The target is competence protein ComFB, from Bacillaceae.

Target sequence: MIVNAMERIMKDLLDEYQNRLQLTCTCNECLDDILALTLNKTEPRYVTKEEKIMFIKAEFVDKQEMTSLLVKLAECAKIVSDRPLCQKQQKRNDSNHLSYL

Starting nanobody, numbered sequentially along the chain: QVQLQESGGGLVQAGGSLRLSCAASGHTSLIKMVGWFRQAPGKEREFVGAIVIILDVASYADSVKDRFTISRDNAKNTVYLEMNNLKPEDTAVYYCAATLELSSEFARAEVYAYWGQGTQVTVSS

Computed backbone of the complex, before any changes:
């Protein structure tokens, strides 16, 4: 079974930096929207064994590439925070058919 | 508009330390990233390091990693480059640069819209 290592890596970064991203909604739907947007801007890193994800993650330690991932995450977090599409927010936003996904 | 002014350059012996300052004025609350670049005579300008303001995260070129540190003082609108264990190959004019937009290409000079005039750092052997 193949897995994109970046899914786990990006979820871990979102969890770690969540408080710095000034999110307006932290429900699972909004967090998943942020992850999906960010992953669509990120080169995938497929592995055939889940234990290899740690080796991919180690490639980013102390590198400019980690900061680049965080910047992309921050950009996508702003997109979702400016216009949440989750059900909790849809009572206040009649334009729910517009989607950034 | 943003204006940047570097200071703190000078002559130092190899193994020594300097701290450069990048003082920002104007619409400083709009700055998203501050970068440090350097240019030695006859060489291309090269990336030294950058700080992403909202994340409070800094990243560095491999040649200066573990020797240089970027920090900031929000009250003074100033970003610092602390340079330790300086080597003669660190001799260059050092520039700070700023952009009002986040970019994952923070190591590329073309991303930065605002530049200081530079400060000379000379490391004698």
């Amino acid at each position: 079974m193949i897995v994109n290592a970046m899914e786990r890596i990006m979820k871990d970064l979102l969890d770690e930096y969540q408080n710095r991203l000034q999110l307006t909604c932290t429900c699972n739907e909004c967090l998943d929207d942020i992850l999906a947007l960010t992953l669509n801007k990120t080169e995938p890193r497929y592995v055939t064994k889940e234990e290899k994800i740690m080796f991919i993650k180690a490639e980013f330690v102390d590198k400019q590439e980690m900061t680049s991932l965080l910047v992309k995450l921050a950009e996508c977090a702003k997109i979702v925070s400016d216009r949440p599409l989750c059900q909790k927010q849809q009572k206040r936003n009649d334009s729910n058919h517009l989607s950034y996904l | 508009q943003v204006q940047l002014q570097e200071s703190g350059g000078g002559l130092v012996q190899a193994g020594g330390s300097l701290r450069l300052s990048c003082a920002a004025s104007g619409h400083t609350s709009l700055i998203k990233m501050v970068g440090w670049f350097r240019q030695a005579p006859g060489k291309e300008r090269e990336f030294v390091g950058a700080i992403v303001i909202i994340l409070d995260v800094a990243s560095y070129a491999d040649s200066v990693k573990d020797r240089f540190t970027i920090s900031r003082d929000n009250a003074k609108n100033t970003v610092y480059l602390e340079m330790n264990n300086l080597k003669p190959e660190d001799t260059a004019v050092y520039y700070c640069a700023a952009t009002l937009e986040l970019s994952s290409e923070f190591a590329r000079a073309e991303v930065y819209a605002y530049w200081g005039q530079g400060t000379q750092v000379t490391v004698s052997s």

Every structure and binding outcome here is computed; none comes from a measurement.

## Candidate 1: positions 59 and 104

The binder's replacements are serine 59 to isoleucine in CDR2 and serine 104 to lysine in CDR3. Ser59 rests against target Thr67, while Ser104 contacts target Ser68 and Lys72, with a backbone hydrogen bond to Ser68.

Predicted association deteriorates sharply, and no reliable pose emerges. A lysine beside the target's Lys72 may be repelled, though either replacement could be responsible.

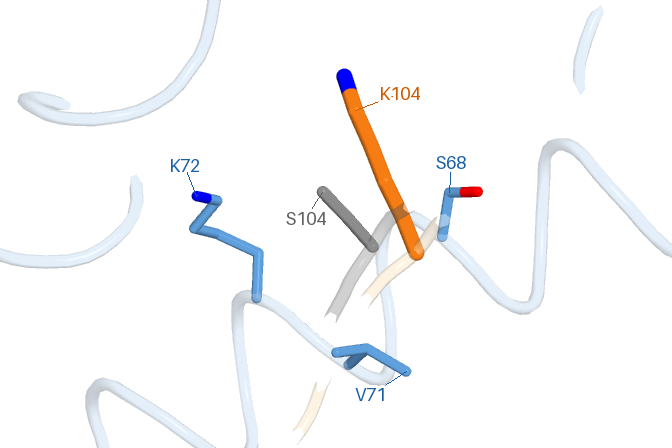
Serine 104 to lysine near target Ser68, Val71 and Lys72, with the old side chain gray, the new one orange and target residues blue. Only one of the repeated predictions is pictured each time, with dashes for its possible hydrogen bonds; a bond that most other predictions lack is treated as absent in the text.

## Candidate 2: positions 58 and 106

Alanine 58, which grazes target Thr67, goes to serine. Phenylalanine 106, which lies across target Gln64, Thr67 and Ser68, goes to aspartate.

The swap leaves a much weaker predicted binder, with no dependable pose. Trading a broad ring on a helix for a small, charged group that prefers water is the likelier cause.

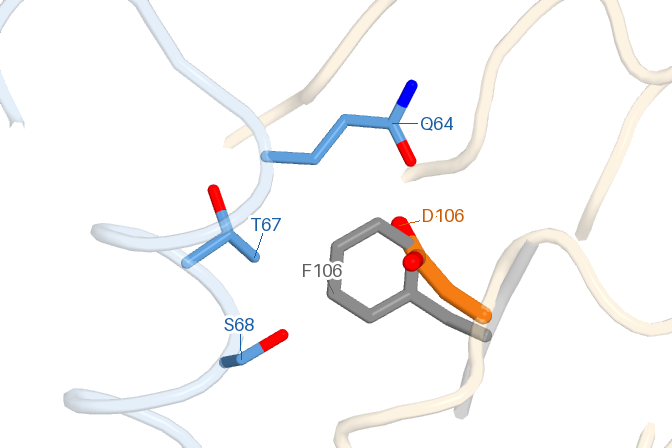
Phenylalanine 106 to aspartate, overlaid on the parent's pose beside target Gln64, Thr67 and Ser68.

## Candidate 3: positions 58 and 102

Alanine 58 goes to threonine, and leucine 102 in CDR3 to tyrosine. Ala58 just reaches target Thr67, and Leu102 skims target Val71, Ala74 and Glu75.

The predicted hold is tighter, and this becomes the parent sequence. Tyr102 packs against all three residues, and Thr58 makes a backbone hydrogen bond to Thr67. Binder Met33 gains contact with Val71, while framework contacts from Phe47 and Lys65 drop away. The ring plausibly covers surface that leucine left open, though the replacements share the credit.

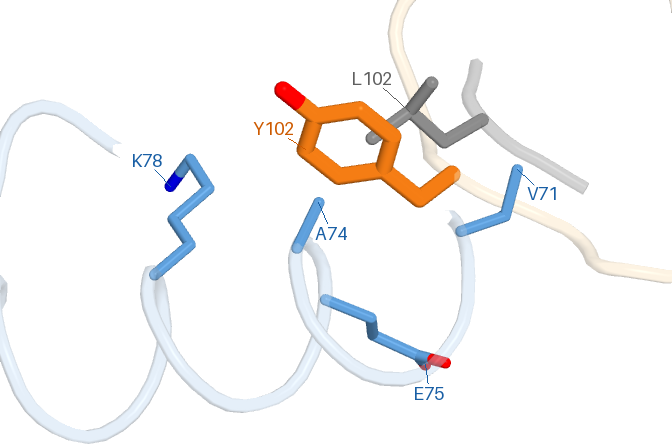
Leucine 102 to tyrosine beside target Val71, Ala74, Glu75 and Lys78.

## Candidate 4: positions 102 and 106

Tyrosine 102 goes to asparagine, and phenylalanine 106 to alanine. Between them, these rings cover target Thr67, Ser68, Val71, Ala74 and Glu75.

Predicted affinity falls steeply, and the binder finds no convincing placement. The smaller side chains probably leave too much of the helix uncovered.

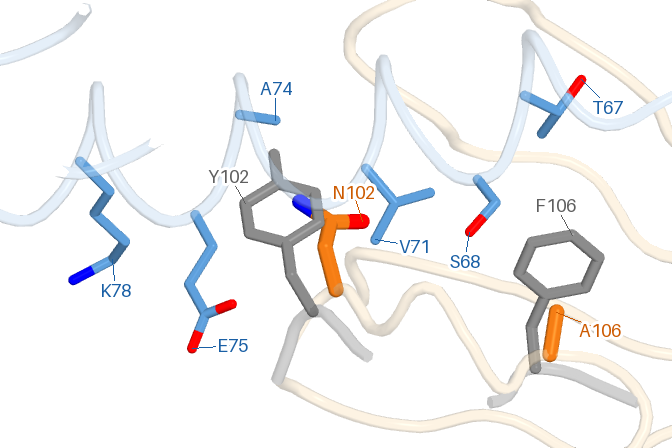
Tyrosine 102 to asparagine and phenylalanine 106 to alanine, overlaid on the parent's pose near target Thr67, Ser68, Val71, Ala74 and Glu75.

## Candidate 5: positions 55, 59 and 113

Leucine 55 goes to phenylalanine, serine 59 to proline and alanine 113 to glycine. In CDR2, Leu55 contacts target Arg20, Leu21 and Leu70, and Ser59 contacts Thr67. Ala113, in CDR3, has no lasting contact.

The predicted call is enhanced binding, and all three carry forward. Phe55 keeps leucine's contacts, including a backbone hydrogen bond to Arg20, and adds target Tyr17 and Ala74. Pro59 adds Gln64, while Gly113 stays clear. Better filling of a largely hydrophobic patch is a reasonable explanation, but no replacement is isolated.

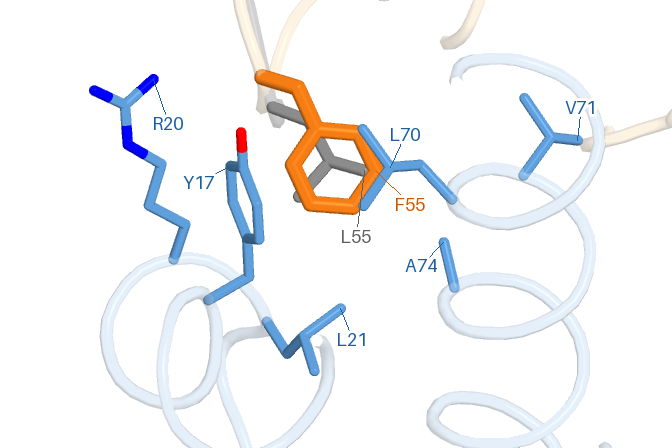
Leucine 55 to phenylalanine among target Tyr17, Arg20, Leu21, Leu70, Val71 and Ala74.

## Candidate 6: positions 58 and 59

Threonine 58, now only brushing target Lys63, goes to serine. Proline 59, against target Gln64 and Thr67, goes to isoleucine.

This variant is expected to lose much affinity. Ser58 makes no steady contact and Ile59 keeps proline's partners, so the contacts hardly explain the drop. Proline's backbone rigidity may matter.

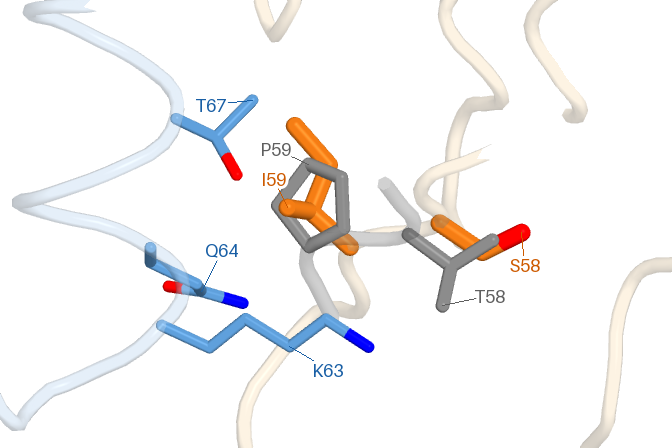
Threonine 58 to serine and proline 59 to isoleucine near target Lys63, Gln64 and Thr67.

## Candidate 7: positions 33 and 102

Methionine 33 in CDR1, which leans on target Val71, goes to aspartate. Tyrosine 102, on target Ala74 and Glu75, goes to arginine.

Modelled association worsens greatly, leaving no trustworthy pose. Arginine could in principle pair with Glu75, but placing two charges around the nonpolar Val71 and Ala74 probably costs more.

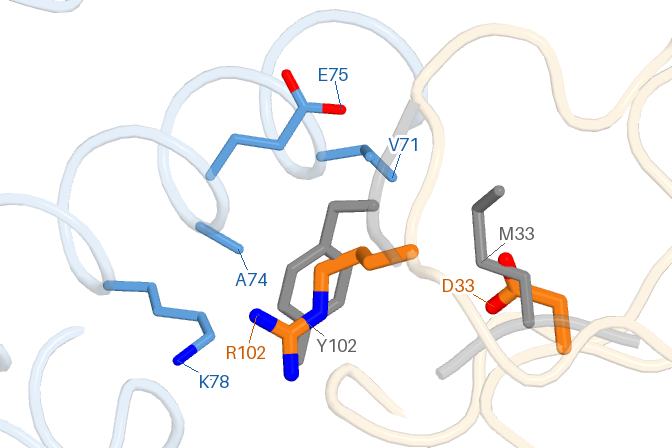
Methionine 33 to aspartate and tyrosine 102 to arginine near target Val71, Ala74, Glu75 and Lys78.

## Candidate 8: positions 102 and 104

Tyrosine 102 goes to valine, and serine 104 to phenylalanine. Tyr102 contacts target Ala74 and Glu75, and Ser104 contacts Ser68 and Lys72.

The result is a far weaker predicted binder. Val102 reaches only Val71. Phe104 meets Val71, Lys72 and Glu75, with a backbone hydrogen bond to Glu75, while binder Val57 and Pro59 each lose a contact. A ring at 104 apparently cannot substitute for one at 102, and may shift the binder.

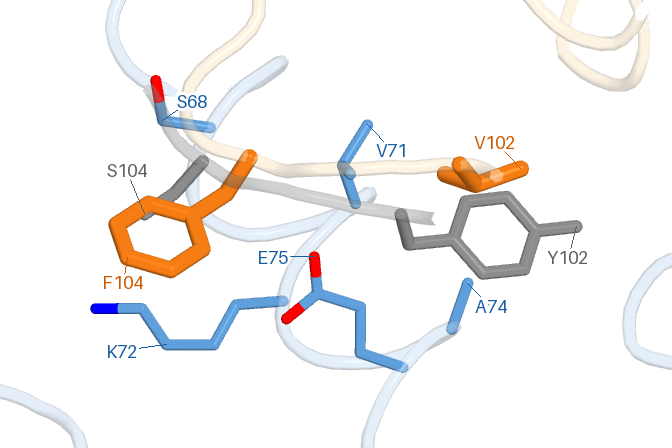
Tyrosine 102 to valine and serine 104 to phenylalanine along target Ser68, Val71, Lys72, Ala74 and Glu75.

## Candidate 9: positions 54 and 55

Isoleucine 54, against target Leu21, goes to glutamine. Phenylalanine 55, in the patch around target Tyr17, Leu21 and Leu70, goes to alanine.

The computed grip is much looser, with no credible pose. Together these replacements likely strip away the tip of CDR2's hydrophobic anchor.

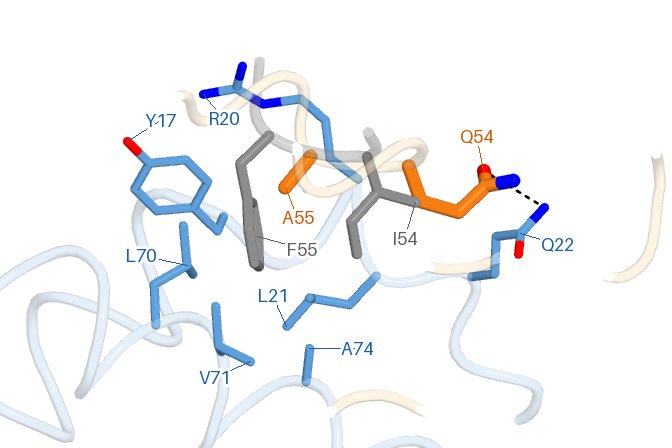
Isoleucine 54 to glutamine and phenylalanine 55 to alanine near target Tyr17, Arg20, Leu21, Gln22 and Leu70.

## Candidate 10: positions 103 and 109

In CDR3, serine 103 goes to aspartate and alanine 109 to proline. Ser103 grazes target Val71, and Ala109 makes no steady contact.

Predicted affinity rises, making this the parent sequence. Asp103 still only grazes Val71 and Pro109 stays off the target, so the contacts offer no explanation. Proline might stiffen the loop in a useful shape.

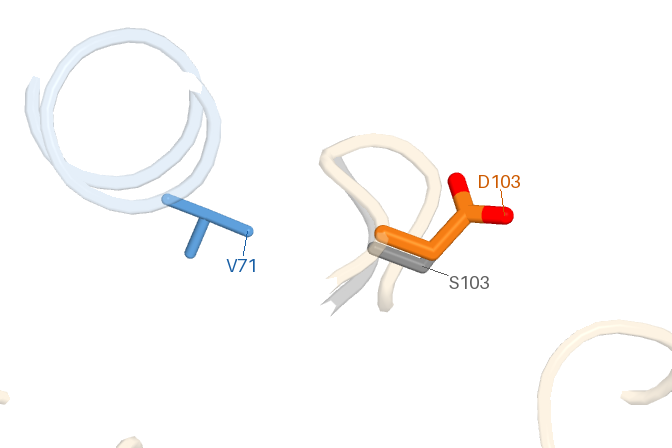
Serine 103 to aspartate beside target Val71.

## Candidate 11: positions 54 and 102

Isoleucine 54 goes to glutamate, and tyrosine 102 to valine. Ile54 contacts target Leu21 and makes a backbone hydrogen bond to Arg20; Tyr102 covers Val71, Ala74 and Glu75.

The prediction is greatly reduced binding. Both new side chains only skim the target, and binder Asp103 ends up near the like-charged target Glu75. Lost packing at both sites is the probable cause.

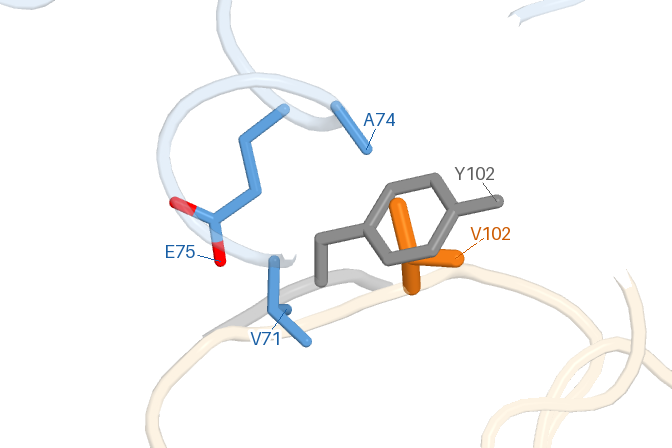
Tyrosine 102 to valine near target Val71, Ala74 and Glu75.

## Candidate 12: positions 55 and 58

Phenylalanine 55, nestled among target Tyr17, Arg20, Leu21, Leu70 and Ala74, goes to tryptophan. Threonine 58, brushing target Lys63, goes to lysine.

The variant is predicted to lose affinity heavily and has no reliable pose. Tryptophan may be too large for the patch, or the new lysine may repel Lys63.

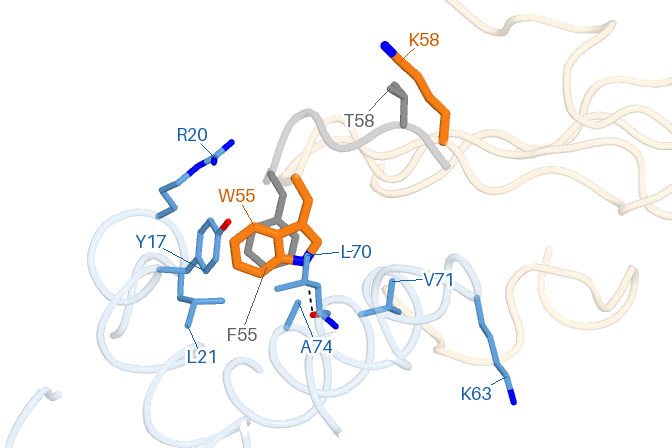
Phenylalanine 55 to tryptophan and threonine 58 to lysine near target Tyr17, Arg20, Leu21, Lys63 and Leu70.

## Candidate 13: positions 55 and 56

Phenylalanine 55, in that same patch, goes to methionine. Aspartate 56, lightly touching target Arg20, goes to glutamate.

Predicted association holds about level, and the parent stays. Met55 keeps Tyr17, Leu21, Leu70 and the backbone bond to Arg20, while Glu56 makes no steady contact. This suggests the patch accepts a sizeable hydrophobic side chain without requiring a ring.

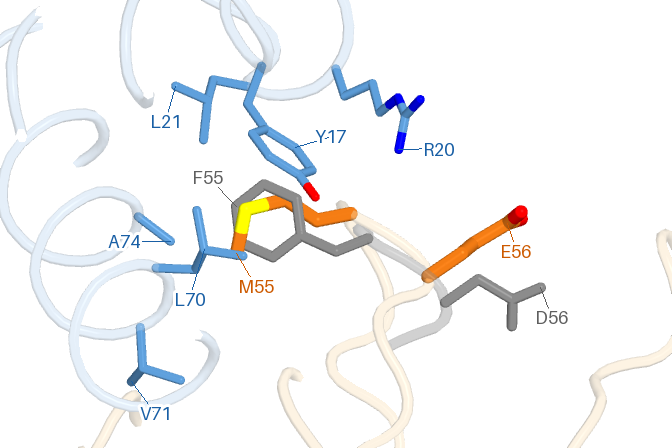
Phenylalanine 55 to methionine and aspartate 56 to glutamate near target Tyr17, Arg20, Leu21 and Leu70.

## Candidate 14: positions 59 and 106

Proline 59 goes to isoleucine, and phenylalanine 106 to lysine. Both touch target Gln64 and Thr67, and Phe106 also touches Ser68.

These leave a much weaker binder in the prediction. Ile59 retains only Thr67, and Lys106 trades the ring's packing for a hydrogen bond to Ser68, probably a poor exchange.

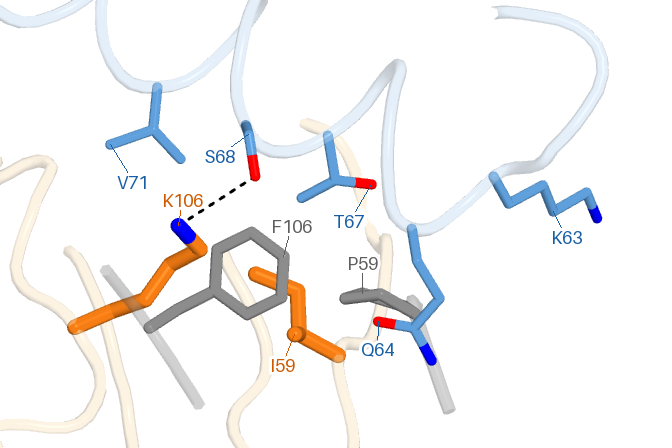
Proline 59 to isoleucine and phenylalanine 106 to lysine near target Lys63, Gln64, Thr67, Ser68 and Val71.

## Candidate 15: positions 56 and 104

Aspartate 56, at the edge of target Arg20, goes to serine. Serine 104, against target Ser68 and Lys72, goes to alanine.

The modelled hold is much as it was, and neither carries forward. The contacts persist, suggesting that the charge at 56 and the hydroxyl at 104 contribute little.

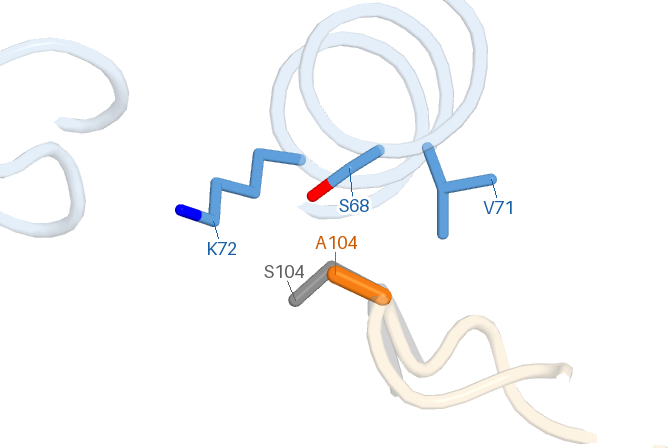
Serine 104 to alanine beside target Ser68, Val71 and Lys72.

## Candidate 16: positions 57, 103 and 104

Valine 57 goes to isoleucine, aspartate 103 to histidine and serine 104 to alanine. Val57 contacts target Thr67, Asp103 grazes Val71, and Ser104 meets Ser68 and Lys72.

Predicted affinity stays about where it was, as does the parent sequence. Ile57 adds target Lys63, His103 remains peripheral, and Ala104 keeps only Lys72. A negative charge at 103 seems dispensable.

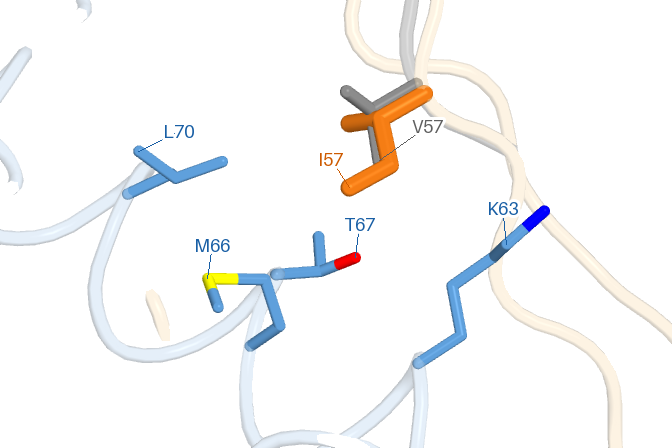
Valine 57 to isoleucine near target Lys63, Met66, Thr67 and Leu70.

## Candidate 17: positions 54, 102 and 103

Isoleucine 54 goes to lysine, tyrosine 102 to histidine and aspartate 103 to valine. Ile54 rests on target Leu21, Tyr102 spans Val71, Ala74 and Glu75, and Asp103 skims Val71.

The computed call is much poorer binding. Lys54 hydrogen-bonds to target Gln22 and the Arg20 backbone but leaves Leu21. His102 packs only against Ala74, and Val103 stays marginal. Again, polar bonds seem not to repay lost packing.

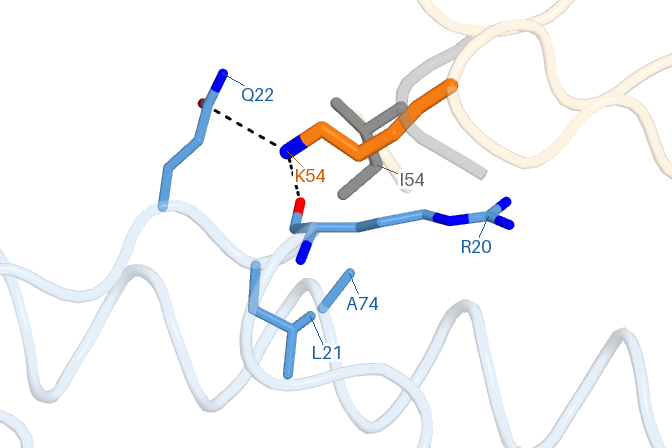
Isoleucine 54 to lysine near target Arg20, Leu21, Gln22 and Ala74.

## Candidate 18: positions 54 and 103

Isoleucine 54, on target Leu21 and backbone-bonded to Arg20, goes to leucine. Aspartate 103, grazing target Val71, goes to glycine.

The variant is expected to lose affinity, though less drastically. Leu54 contacts Leu21 and Gln22 but lacks the Arg20 bond, and Gly103 still grazes Val71. The altered fit at 54 or a floppier CDR3 could be responsible.

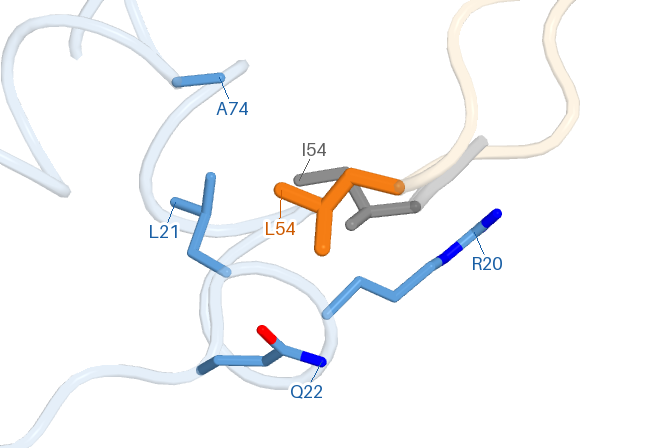
Isoleucine 54 to leucine near target Arg20, Leu21, Gln22 and Ala74.

## What ComFB wants from a binder

Candidate 10 is the best overall, with a confidently modelled interface and far better predicted binding than the start. It carries Phe55, Thr58, Pro59, Tyr102, Asp103, Pro109 and Gly113.

Final sequence: QVQLQESGGGLVQAGGSLRLSCAASGHTSLIKMVGWFRQAPGKEREFVGAIVIIFDVTPYADSVKDRFTISRDNAKNTVYLEMNNLKPEDTAVYYCAATLEYDSEFARPEVYGYWGQGTQVTVSS

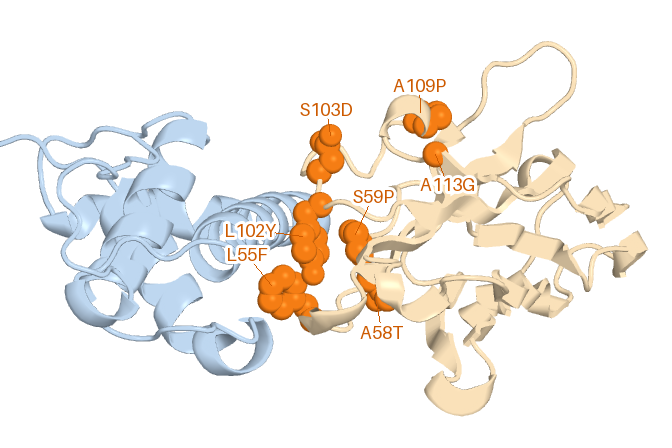
The final complex, with the target pale blue, the binder pale orange and side chains that differ from the start as orange spheres.

The predictions favor hydrophobic and aromatic packing across the target's helices. In CDR2, that means isoleucine at 54 against target Leu21, phenylalanine or methionine at 55 among Tyr17, Leu21 and Leu70, and proline at 59 over Gln64 and Thr67. Backbone hydrogen bonds to target Arg20 accompany this packing, and binder Met33 and Val52 cover target Val71.

In CDR3, they favor tyrosine at 102 over target Val71, Ala74 and Glu75, phenylalanine at 106 over Gln64, Thr67 and Ser68, and a small serine or alanine at 104. Binder positions 56, 57 and 103 tolerate some variation.

Because replacements came in groups, individual blame is uncertain. Still, the predictions argue against shrinking the side chains at 102 and 106, putting charges at packing positions, adding bulk at 104, or using alanine or tryptophan at 55.